# Shaping a minibinder against an RHS repeat protein

A phenylalanine sits in a loop of our target, next to a pair of acidic residues. The target is an RHS repeat-associated core domain-containing protein from the Terrabacteria group, possibly just one domain of it, and the binder is a 93-residue miniprotein. Every structure and outcome here is computed, with no experiment behind it.

Target sequence: MILQGNAQIDAEIAREETFNNINYALGPNEFRDYWTDPNHEANYNALKNNTTKIANRYLALFSDGTYGVRYSNDPYHNYYYDEFGSLFKVDVLNKPFDVYPHRSVAYNRYGAFKNATFVVSKTEQYLYDKNQKLLGHWVENACYDEAGNVLMLRKNSNE

Starting binder: MTKEEKREKVKKEGRELIKEANELIKKGGLTKEEARELANKIQDIYYQLDIPDEYDLQFYKSPEELGREVKDDPLAYGLFKVYNKLKELFRKL

Predicted starting complex, target first:
Amino acid sequence: MILQGNAQIDAEIAREETFNNINYALGPNEFRDYWTDPNHEANYNALKNNTTKIANRYLALFSDGTYGVRYSNDPYHNYYYDEFGSLFKVDVLNKPFDVYPHRSVAYNRYGAFKNATFVVSKTEQYLYDKNQKLLGHWVENACYDEAGNVLMLRKNSNE
Amino acid sequence: MTKEEKREKVKKEGRELIKEANELIKKGGLTKEEARELANKIQDIYYQLDIPDEYDLQFYKSPEELGREVKDDPLAYGLFKVYNKLKELFRKL
């Protein structure tokens, strides 16, 4: 499933584009306003009821119990929370989330670099660790390692 | 203060946090906000000591696997155990 066909960007080309001009550290207070999900209970209840789009935001639930939030008026950030509603990761996109392909760089709540992702299309992404090693390949709602084992499942709106 | 002296101060704070958090959990009556605040303090200690938490290793390590990796460091293991107690408590609140 990783590295498919002529019409797909392969992981080696994606790696080169992903790590070009990365900002490896942001300011420690860059994401301070997002450190606690202000809508934690509502978001978590919505996700438990299979609702992934509410009000001004889109939600994603991951198989490890963490969840993501993307605000409708901010196409350049995805915020990821643990089950306490505490921010552990922010993806910062180099283009709007729905312009393909694009690159996403993940930072912890203090702005330190964690990993990076190349988003090929609505259904395909390559995930790399901080040492540029391929960790996973998202296809639809599942992330696979190089051996084809499922690493993570995601449930989000199709939109 | 030297880099090593600052690190030892943070380790002391971590040991005190483990003790405080365990006492509060045993006493009972923690609110969701109080449990979150304690969990956040633990993550701050992880960050300051460069100790990976389960969310730094997302997608390839379970909490059980992470616990095994830190088992030989009493401070890291103590923080890990308290963090998981707080998670279990938070789920019930």
């Amino acid at each position: 499933m990783i590295l498919q066909g002529n019409a797909q960007i392969d992981a080696e080309i994606a790696r080169e584009e992903t790590f070009n001009n990365i900002n490896y550290a942001l300011g420690p207070n860059e994401f301070r306003d997002y450190w606690t999900d202000p809508n934690h209970e509502a978001n978590y209840n919505a996700l438990k009821n299979n609702t992934t789009k509410i009000a001004n935001r889109y939600l994603a639930l991951f198989s490890d119990g963490t969840y993501g939030v993307r605000y409708s008026n901010d196409p350049y950030h995805n915020y990821y929370y643990d089950e306490f509603g505490s921010l552990f990761k922010v993806d910062v996109l180099n283009k709007p989330f729905d312009v393909y392909p694009h690159r996403s760089v993940a930072y912890n709540r203090y702005g330190a670099f964690k990993n990076a992702t190349f988003v090929v299309s609505k259904t395909e992404q390559y995930l790399y660790d901080k040492n540029q090693k391929l960790l996973g390949h998202w296809v639809e709602n599942a992330c696979y390692d190089e051996a084809g084992n499922v690493l993570m499942l995601r449930k989000n709106s199709n939109e | 203060m030297t880099k090593e002296e600052k690190r030892e101060k943070v380790k002391k704070e971590g040991r005190e946090l483990i003790k405080e958090a365990n006492e509060l959990i045993k006493k009972g009556g923690l609110t969701k906000e109080e449990a979150r605040e304690l969990a956040n303090k633990i993550q701050d200690i992880y960050y300051q000591l460069d100790i990976p938490d389960e969310y730094d290793l997302q997608f390839y390590k379970s909490p059980e696997e992470l616990g095994r990796e830190v088992k030989d460091d009493p401070l890291a293991y103590g923080l890990f155990k308290v963090y998981n107690k707080l998670k279990e408590l938070f789920r019930k609140l």

In the starting model, binder helices 2 and 4 flank that phenylalanine, the target's Phe84, while a binder loop lies across the target's strands. Each variant is compared with the parent sequence, the best design so far.

## A35L, N40D, D50G, Y60P

Before these substitutions go on the order sheet, do they hurt binding?

Result: No, they are predicted to help greatly, and this variant becomes the parent sequence.

Binder Asp40 keeps asparagine's hydrogen bond to target Ser86 and upgrades the one with target Arg109 to a salt bridge, a plausible source of the gain. Pro60 gives up tyrosine's packing on target Leu135 and grazes Asp64 and Met152. Leu35 and Gly50 make little or no contact. No substitution is tested alone.

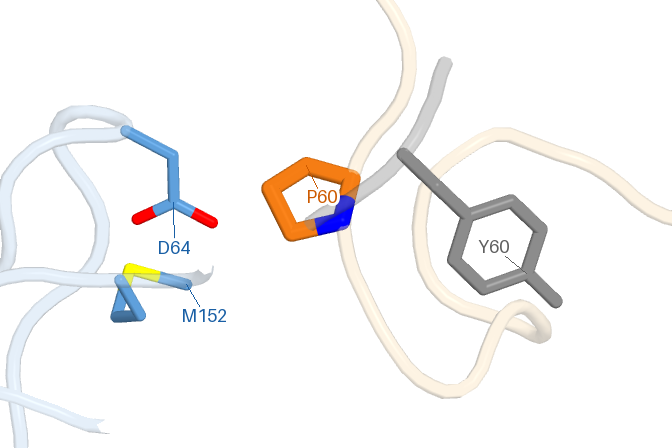
Y60P near target Asp64 and Met152, with the old side chain gray, the new one orange and target residues blue. Throughout, dashed lines are the polar contacts of just the one model drawn; the text counts only contacts that most of the models share.

## R36H, D44V, Y47W, K87M

Is this a gain-of-affinity combination?

Result: No, predicted affinity falls sharply.

The model cannot place this variant reliably. In the parent sequence, binder Asp44 hydrogen-bonds to target Tyr110, Tyr47 packs against it, and Arg36 and Lys87 lean on target Phe84. Valine cannot make that hydrogen bond, but the culprit is uncertain.

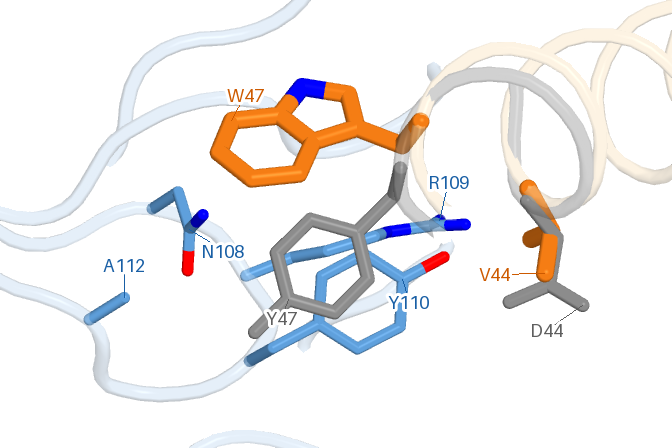
Y47W and D44V laid onto the earlier pose, near target Arg109 and Tyr110.

## Y55L, Q58W, F59Y

What do these loop substitutions do to the interaction?

Result: They loosen it considerably in the prediction.

Binder Tyr55 packs on target Thr66, Asp82 and Phe88 and has a backbone hydrogen bond with Lys114; leucine merely brushes Phe88. The binder shifts, with Trp58 on target Phe88 and residue 59 moving from Leu151 to Met152. These contacts apparently cannot compensate.

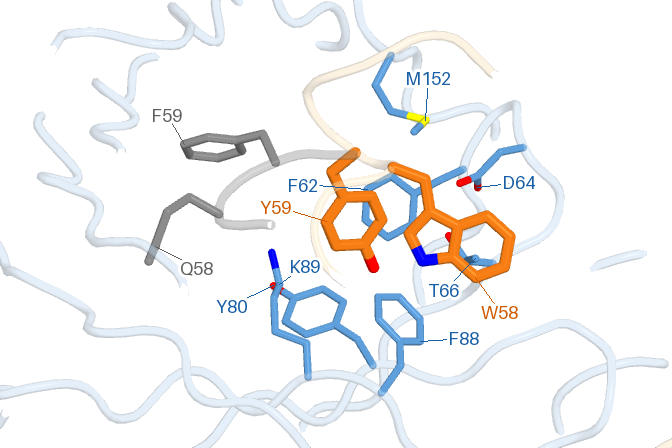
Q58W and F59Y near target Phe88 and Met152, with the old binder laid onto the new pose.

## K32N, D44Y, Y47F

Is this variant predicted to strengthen or weaken binding?

Result: It is predicted to weaken it.

Binder Tyr44 packs on target Tyr110 where aspartate makes a hydrogen bond, suggesting that the polar contact is worth more. Phe47 stays on Tyr110 and adds target Ala112, while Asn32 drops a faint contact with target Glu41.

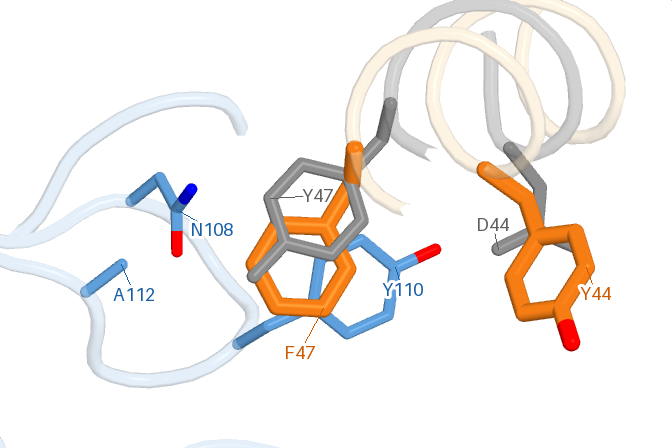
Y47F and D44Y beside target Asn108, Tyr110 and Ala112.

## D56E, L57F, L86Q, K87R

Would ordering these substitutions cost us binding?

Result: Yes, modelled binding suffers.

Polar Gln86 abandons the binder leucine's packing on target Phe84, and binder Arg36 and Ala39 lose that ring too. Arg87 keeps Phe84 but stops packing on target Glu83, and binder Asp40 loses target Ser86. Glu56 and Phe57 remain peripheral, so the thinner cover around Phe84 seems the likelier cause.

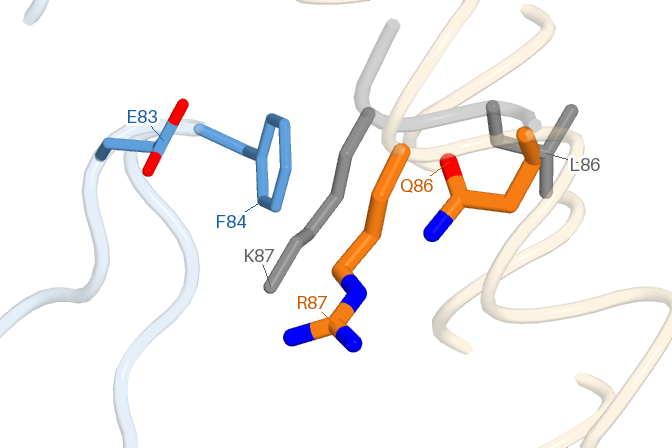
K87R and L86Q beside target Glu83 and Phe84.

## K32F, Y55L, Y83D, F90H

Does this set raise affinity?

Result: No, computed affinity drops steeply.

No dependable pose emerges. Besides Tyr55, the binder loses Tyr83 and Phe90, both of which pack on target Phe84. Asp83 could also bring negative charge near the target's Asp82, though that is conjecture.

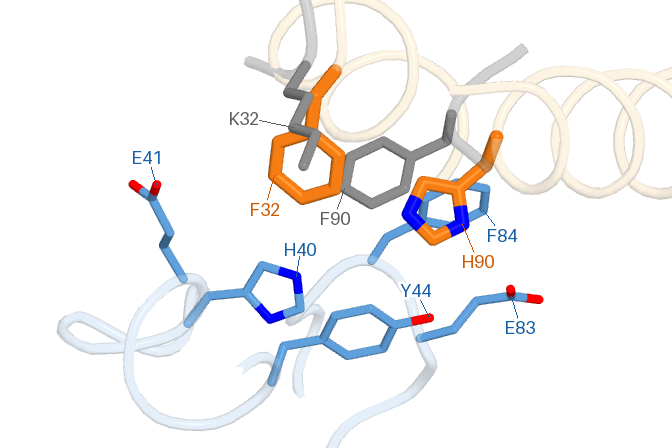
F90H and K32F with target His40, Glu41 and Phe84.

## A39L, Y55S, Q58M, L86F

How does the interaction respond here?

Result: It is predicted to loosen greatly.

The binder's placement is again uncertain. Its Ala39 and Leu86 already touch target Phe84, so enlarging both might crowd the ring, while Ser55 offers little surface to target Phe88.

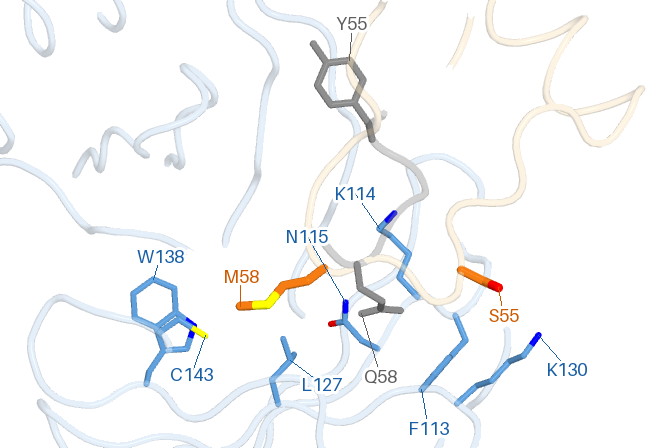
Q58M and Y55S with target Lys114, Asn115 and Leu127.

## Y55L, D56N, Q58R, R91E

Should we expect stronger or weaker binding?

Result: Expect much weaker binding.

The pose moves, Leu55 loses steady contact, and Asn56 and Arg58 only skim the target. Binder Arg91 forms a salt bridge with target Glu83; glutamate puts a like charge there instead, which probably adds repulsion.

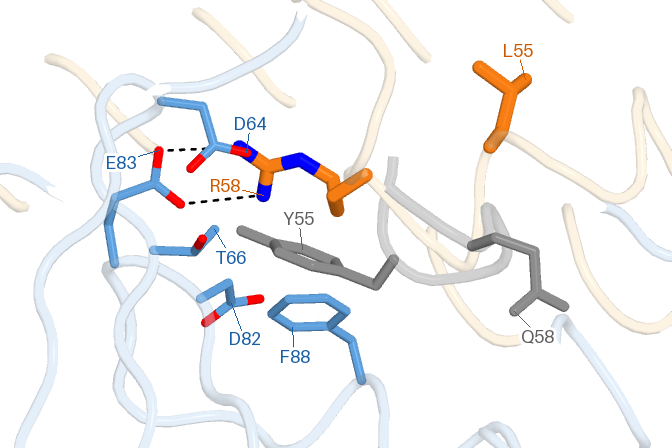
Q58R and Y55L near target Asp64, Asp82 and Phe88, with the old binder laid onto the new pose.

## L35V, Y55W, D56P

Before we order this one, does it harm binding?

Result: Yes, badly, according to the prediction.

Neither Trp55 nor Pro56 holds a lasting contact, so tyrosine's packing and backbone bond are gone. The larger ring may fit poorly, or proline may distort the loop. New contacts, including binder Val35 on target Phe84, do not offset the loss.

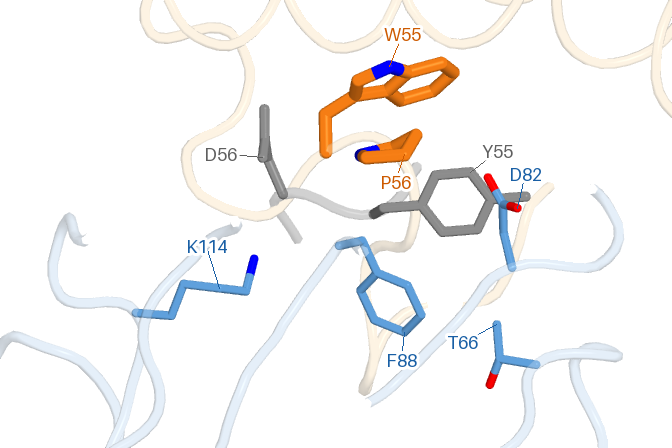
Y55W and D56P near target Thr66, Asp82, Phe88 and Lys114.

## D44V, Q58E, K87L

Do these substitutions gain affinity?

Result: No, they greatly reduce predicted affinity.

Binder Val44 cannot hydrogen-bond to target Tyr110, and Asp40 loses its bond to target Ser86. Glu58 packs on target Leu135 and Asp129, the latter perhaps an uncomfortable pairing of acids. Leu87 preserves lysine's packing.

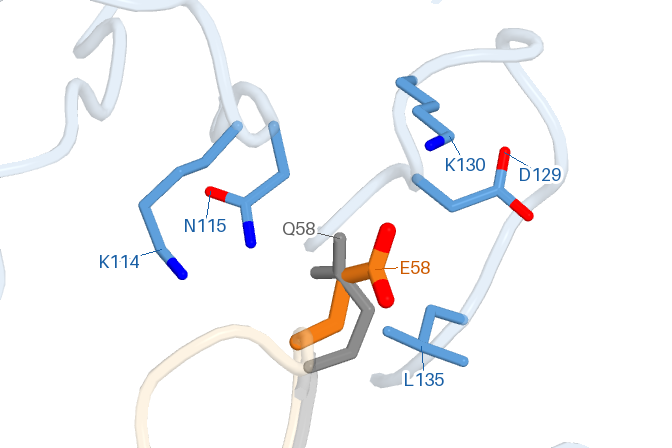
Q58E near target Asp129 and Leu135.

## D40F, Y47R, P60L

What happens to the interaction with these substitutions?

Result: The modelled interaction becomes far looser.

Binder Phe40 trades the Ser86 hydrogen bond and Arg109 salt bridge for packing on target Phe84 and Ser86. Arg47 bonds to target Tyr110 but brings positive charge near Arg109, which likely prefers an acid. The binder shifts, and Leu60 rests on target Asp64 and Thr66.

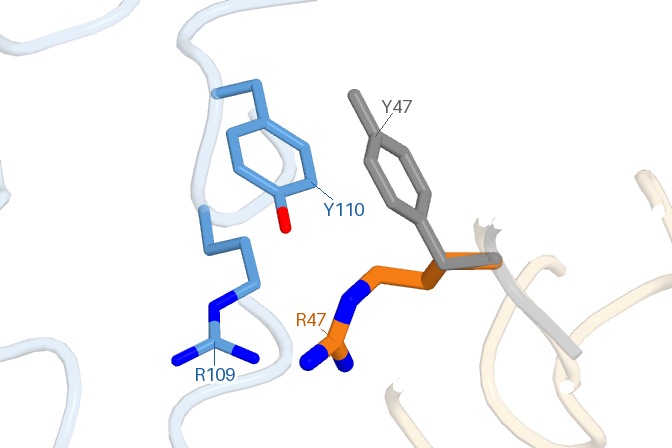
Y47R beside target Arg109 and Tyr110, with the old binder laid onto the new pose.

## L57N, Q58A, K92A

Is binding predicted to strengthen or weaken?

Result: It is predicted to strengthen, and this becomes the parent sequence.

Where leucine only grazes target Lys114, Asn57 gains a backbone hydrogen bond. Ala58 packs on target Asn115 and Leu127, replacing glutamine's glancing contacts. Binder Asp56 gains a salt bridge to target Lys130 and Phe59 reaches target Trp138, though Tyr55 leaves target Thr66. Smaller side chains may let the loop settle closer. Position 92 stays off the interface.

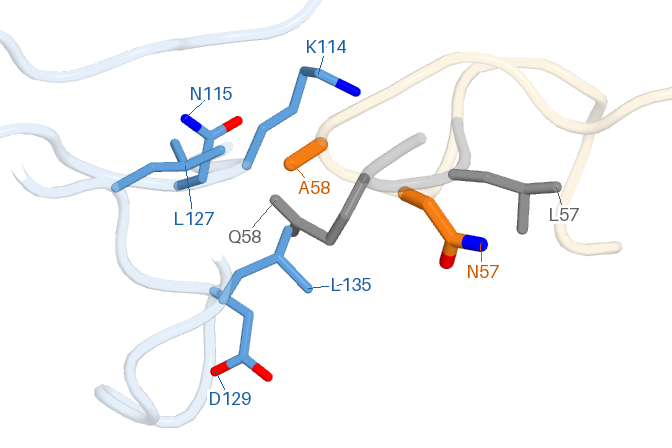
Q58A and L57N with target Lys114, Asn115 and Leu127.

## Q43E, V82T, F90H

Would this order hurt binding?

Result: Yes, predicted binding suffers heavily.

Binder Phe90 spans target His40, Glu83 and Phe84; the smaller, more polar histidine keeps only Phe84. Glu43 places an acid near target Asp82. Either could matter, whereas Thr82, like valine, makes no steady contact.

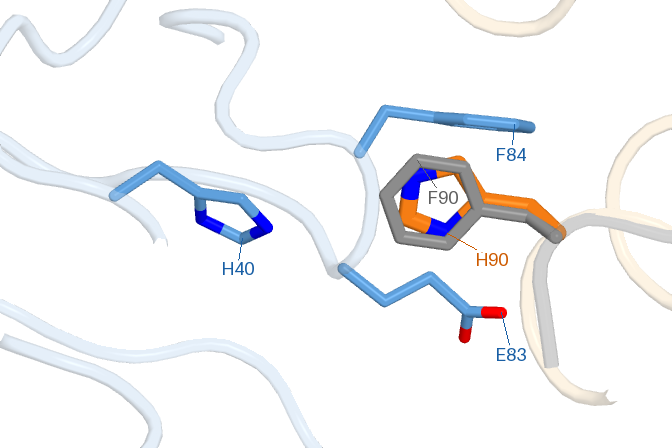
F90H beside target His40, Glu83 and Phe84.

## D40A, L86I, K87S

Is there an affinity gain here?

Result: No, the computed loss is large.

Binder Ala40 forfeits the bonds to target Ser86 and Arg109. Ser87 seems too short to reproduce lysine's packing on target Glu83 and Phe84, although Ile86 still touches the ring.

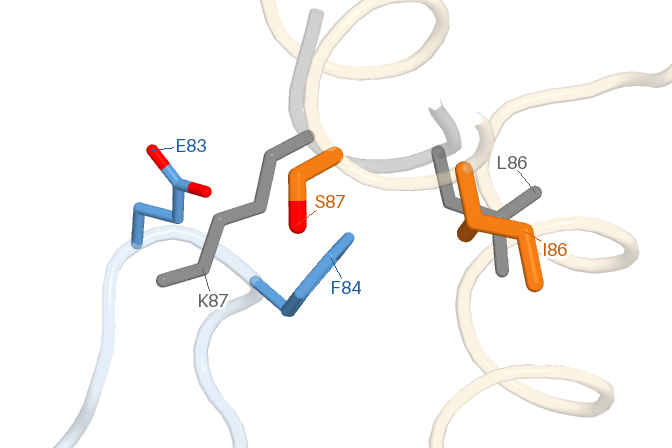
K87S and L86I beside target Glu83 and Phe84.

## Y55N, Y83R, K87R

What do these substitutions do at the interface?

Result: They loosen the predicted interaction.

Binder Asn55 still packs on target Phe88, but the backbone bond with Lys114 passes to binder Asp56, which loses its Lys130 salt bridge. Arg83 and Arg87 form salt bridges with target Asp82 and Glu83, yet both leave Phe84. Charge pairing apparently cannot cover these losses.

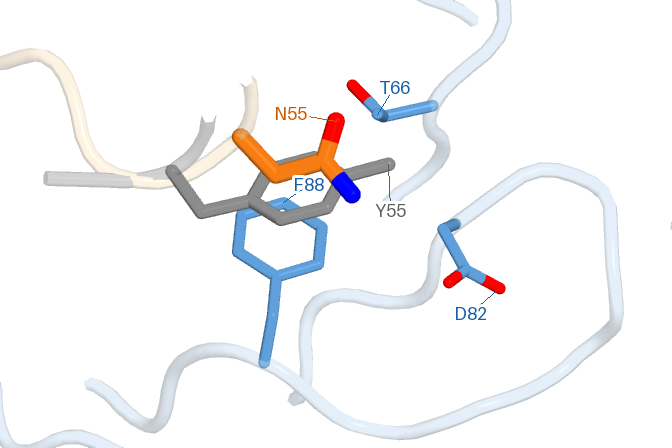
Y55N near target Thr66, Asp82 and Phe88, with the old binder laid onto the new pose.

## L35F, Y55F, A58P, F90W

Is this variant expected to bind more strongly or more weakly?

Result: Much more weakly, in the prediction.

The contacts hardly explain it. Binder Phe55 keeps tyrosine's contacts, Phe35 packs on target Phe84, Pro58 adds target Leu135, and Trp90 adds a hydrogen bond to target Glu83's backbone. However, binder Asn57 loses its bond with target Lys114, and Arg36 leaves Phe84.

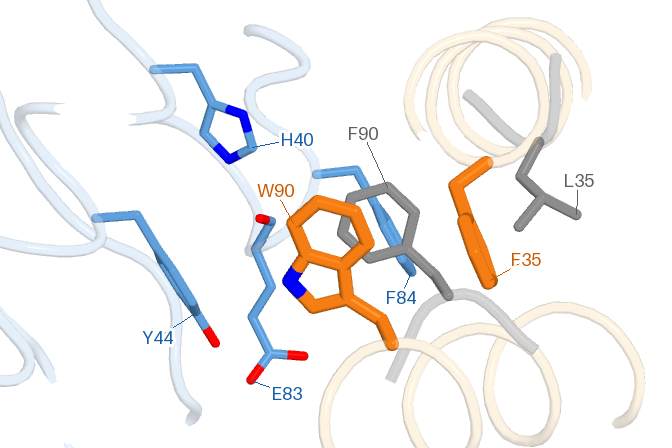
F90W and L35F near target His40, Glu83 and Phe84.

## The final design

The best design carries A35L, N40D, D50G, L57N, Q58A, Y60P and K92A. It has a confidently modelled interface and far better predicted binding than the start.

Final binder: MTKEEKREKVKKEGRELIKEANELIKKGGLTKEELRELADKIQDIYYQLGIPDEYDNAFPKSPEELGREVKDDPLAYGLFKVYNKLKELFRAL

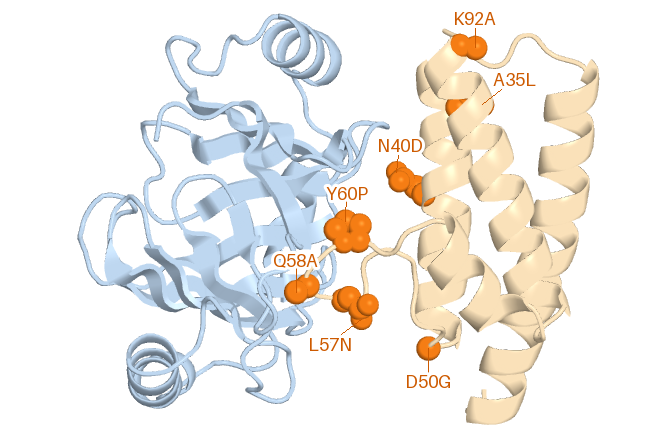
The final complex, target pale blue and binder pale orange, with changed side chains as orange spheres.

## What this target wants

Because substitutions come in groups, these preferences are inferences. Around target Phe84, the predictions favor close packing from binder Ala39, Tyr83, Leu86 and Phe90, plus the long side chains of Arg36 and Lys87. They favor complementary polar partners nearby: binder Asp40 for target Ser86 and Arg109, Asp44 for Tyr110, and Arg91 for Glu83. Binder Tyr47 adds packing on Tyr110.

In the binder loop, they favor Tyr55 on target Phe88, Asp56 paired with Lys130, Asn57 bonded to Lys114, and small Ala58 against Asn115 and Leu127. Binder Phe59 occupies the hydrophobic patch around target Trp138, with Pro60 on Asp64 and Phe88.

The predictions argue against replacing binder Tyr55, removing the acids at 40 or 44, stripping packing from target Phe84, or placing like charges beside target Asp82, Glu83 or Arg109.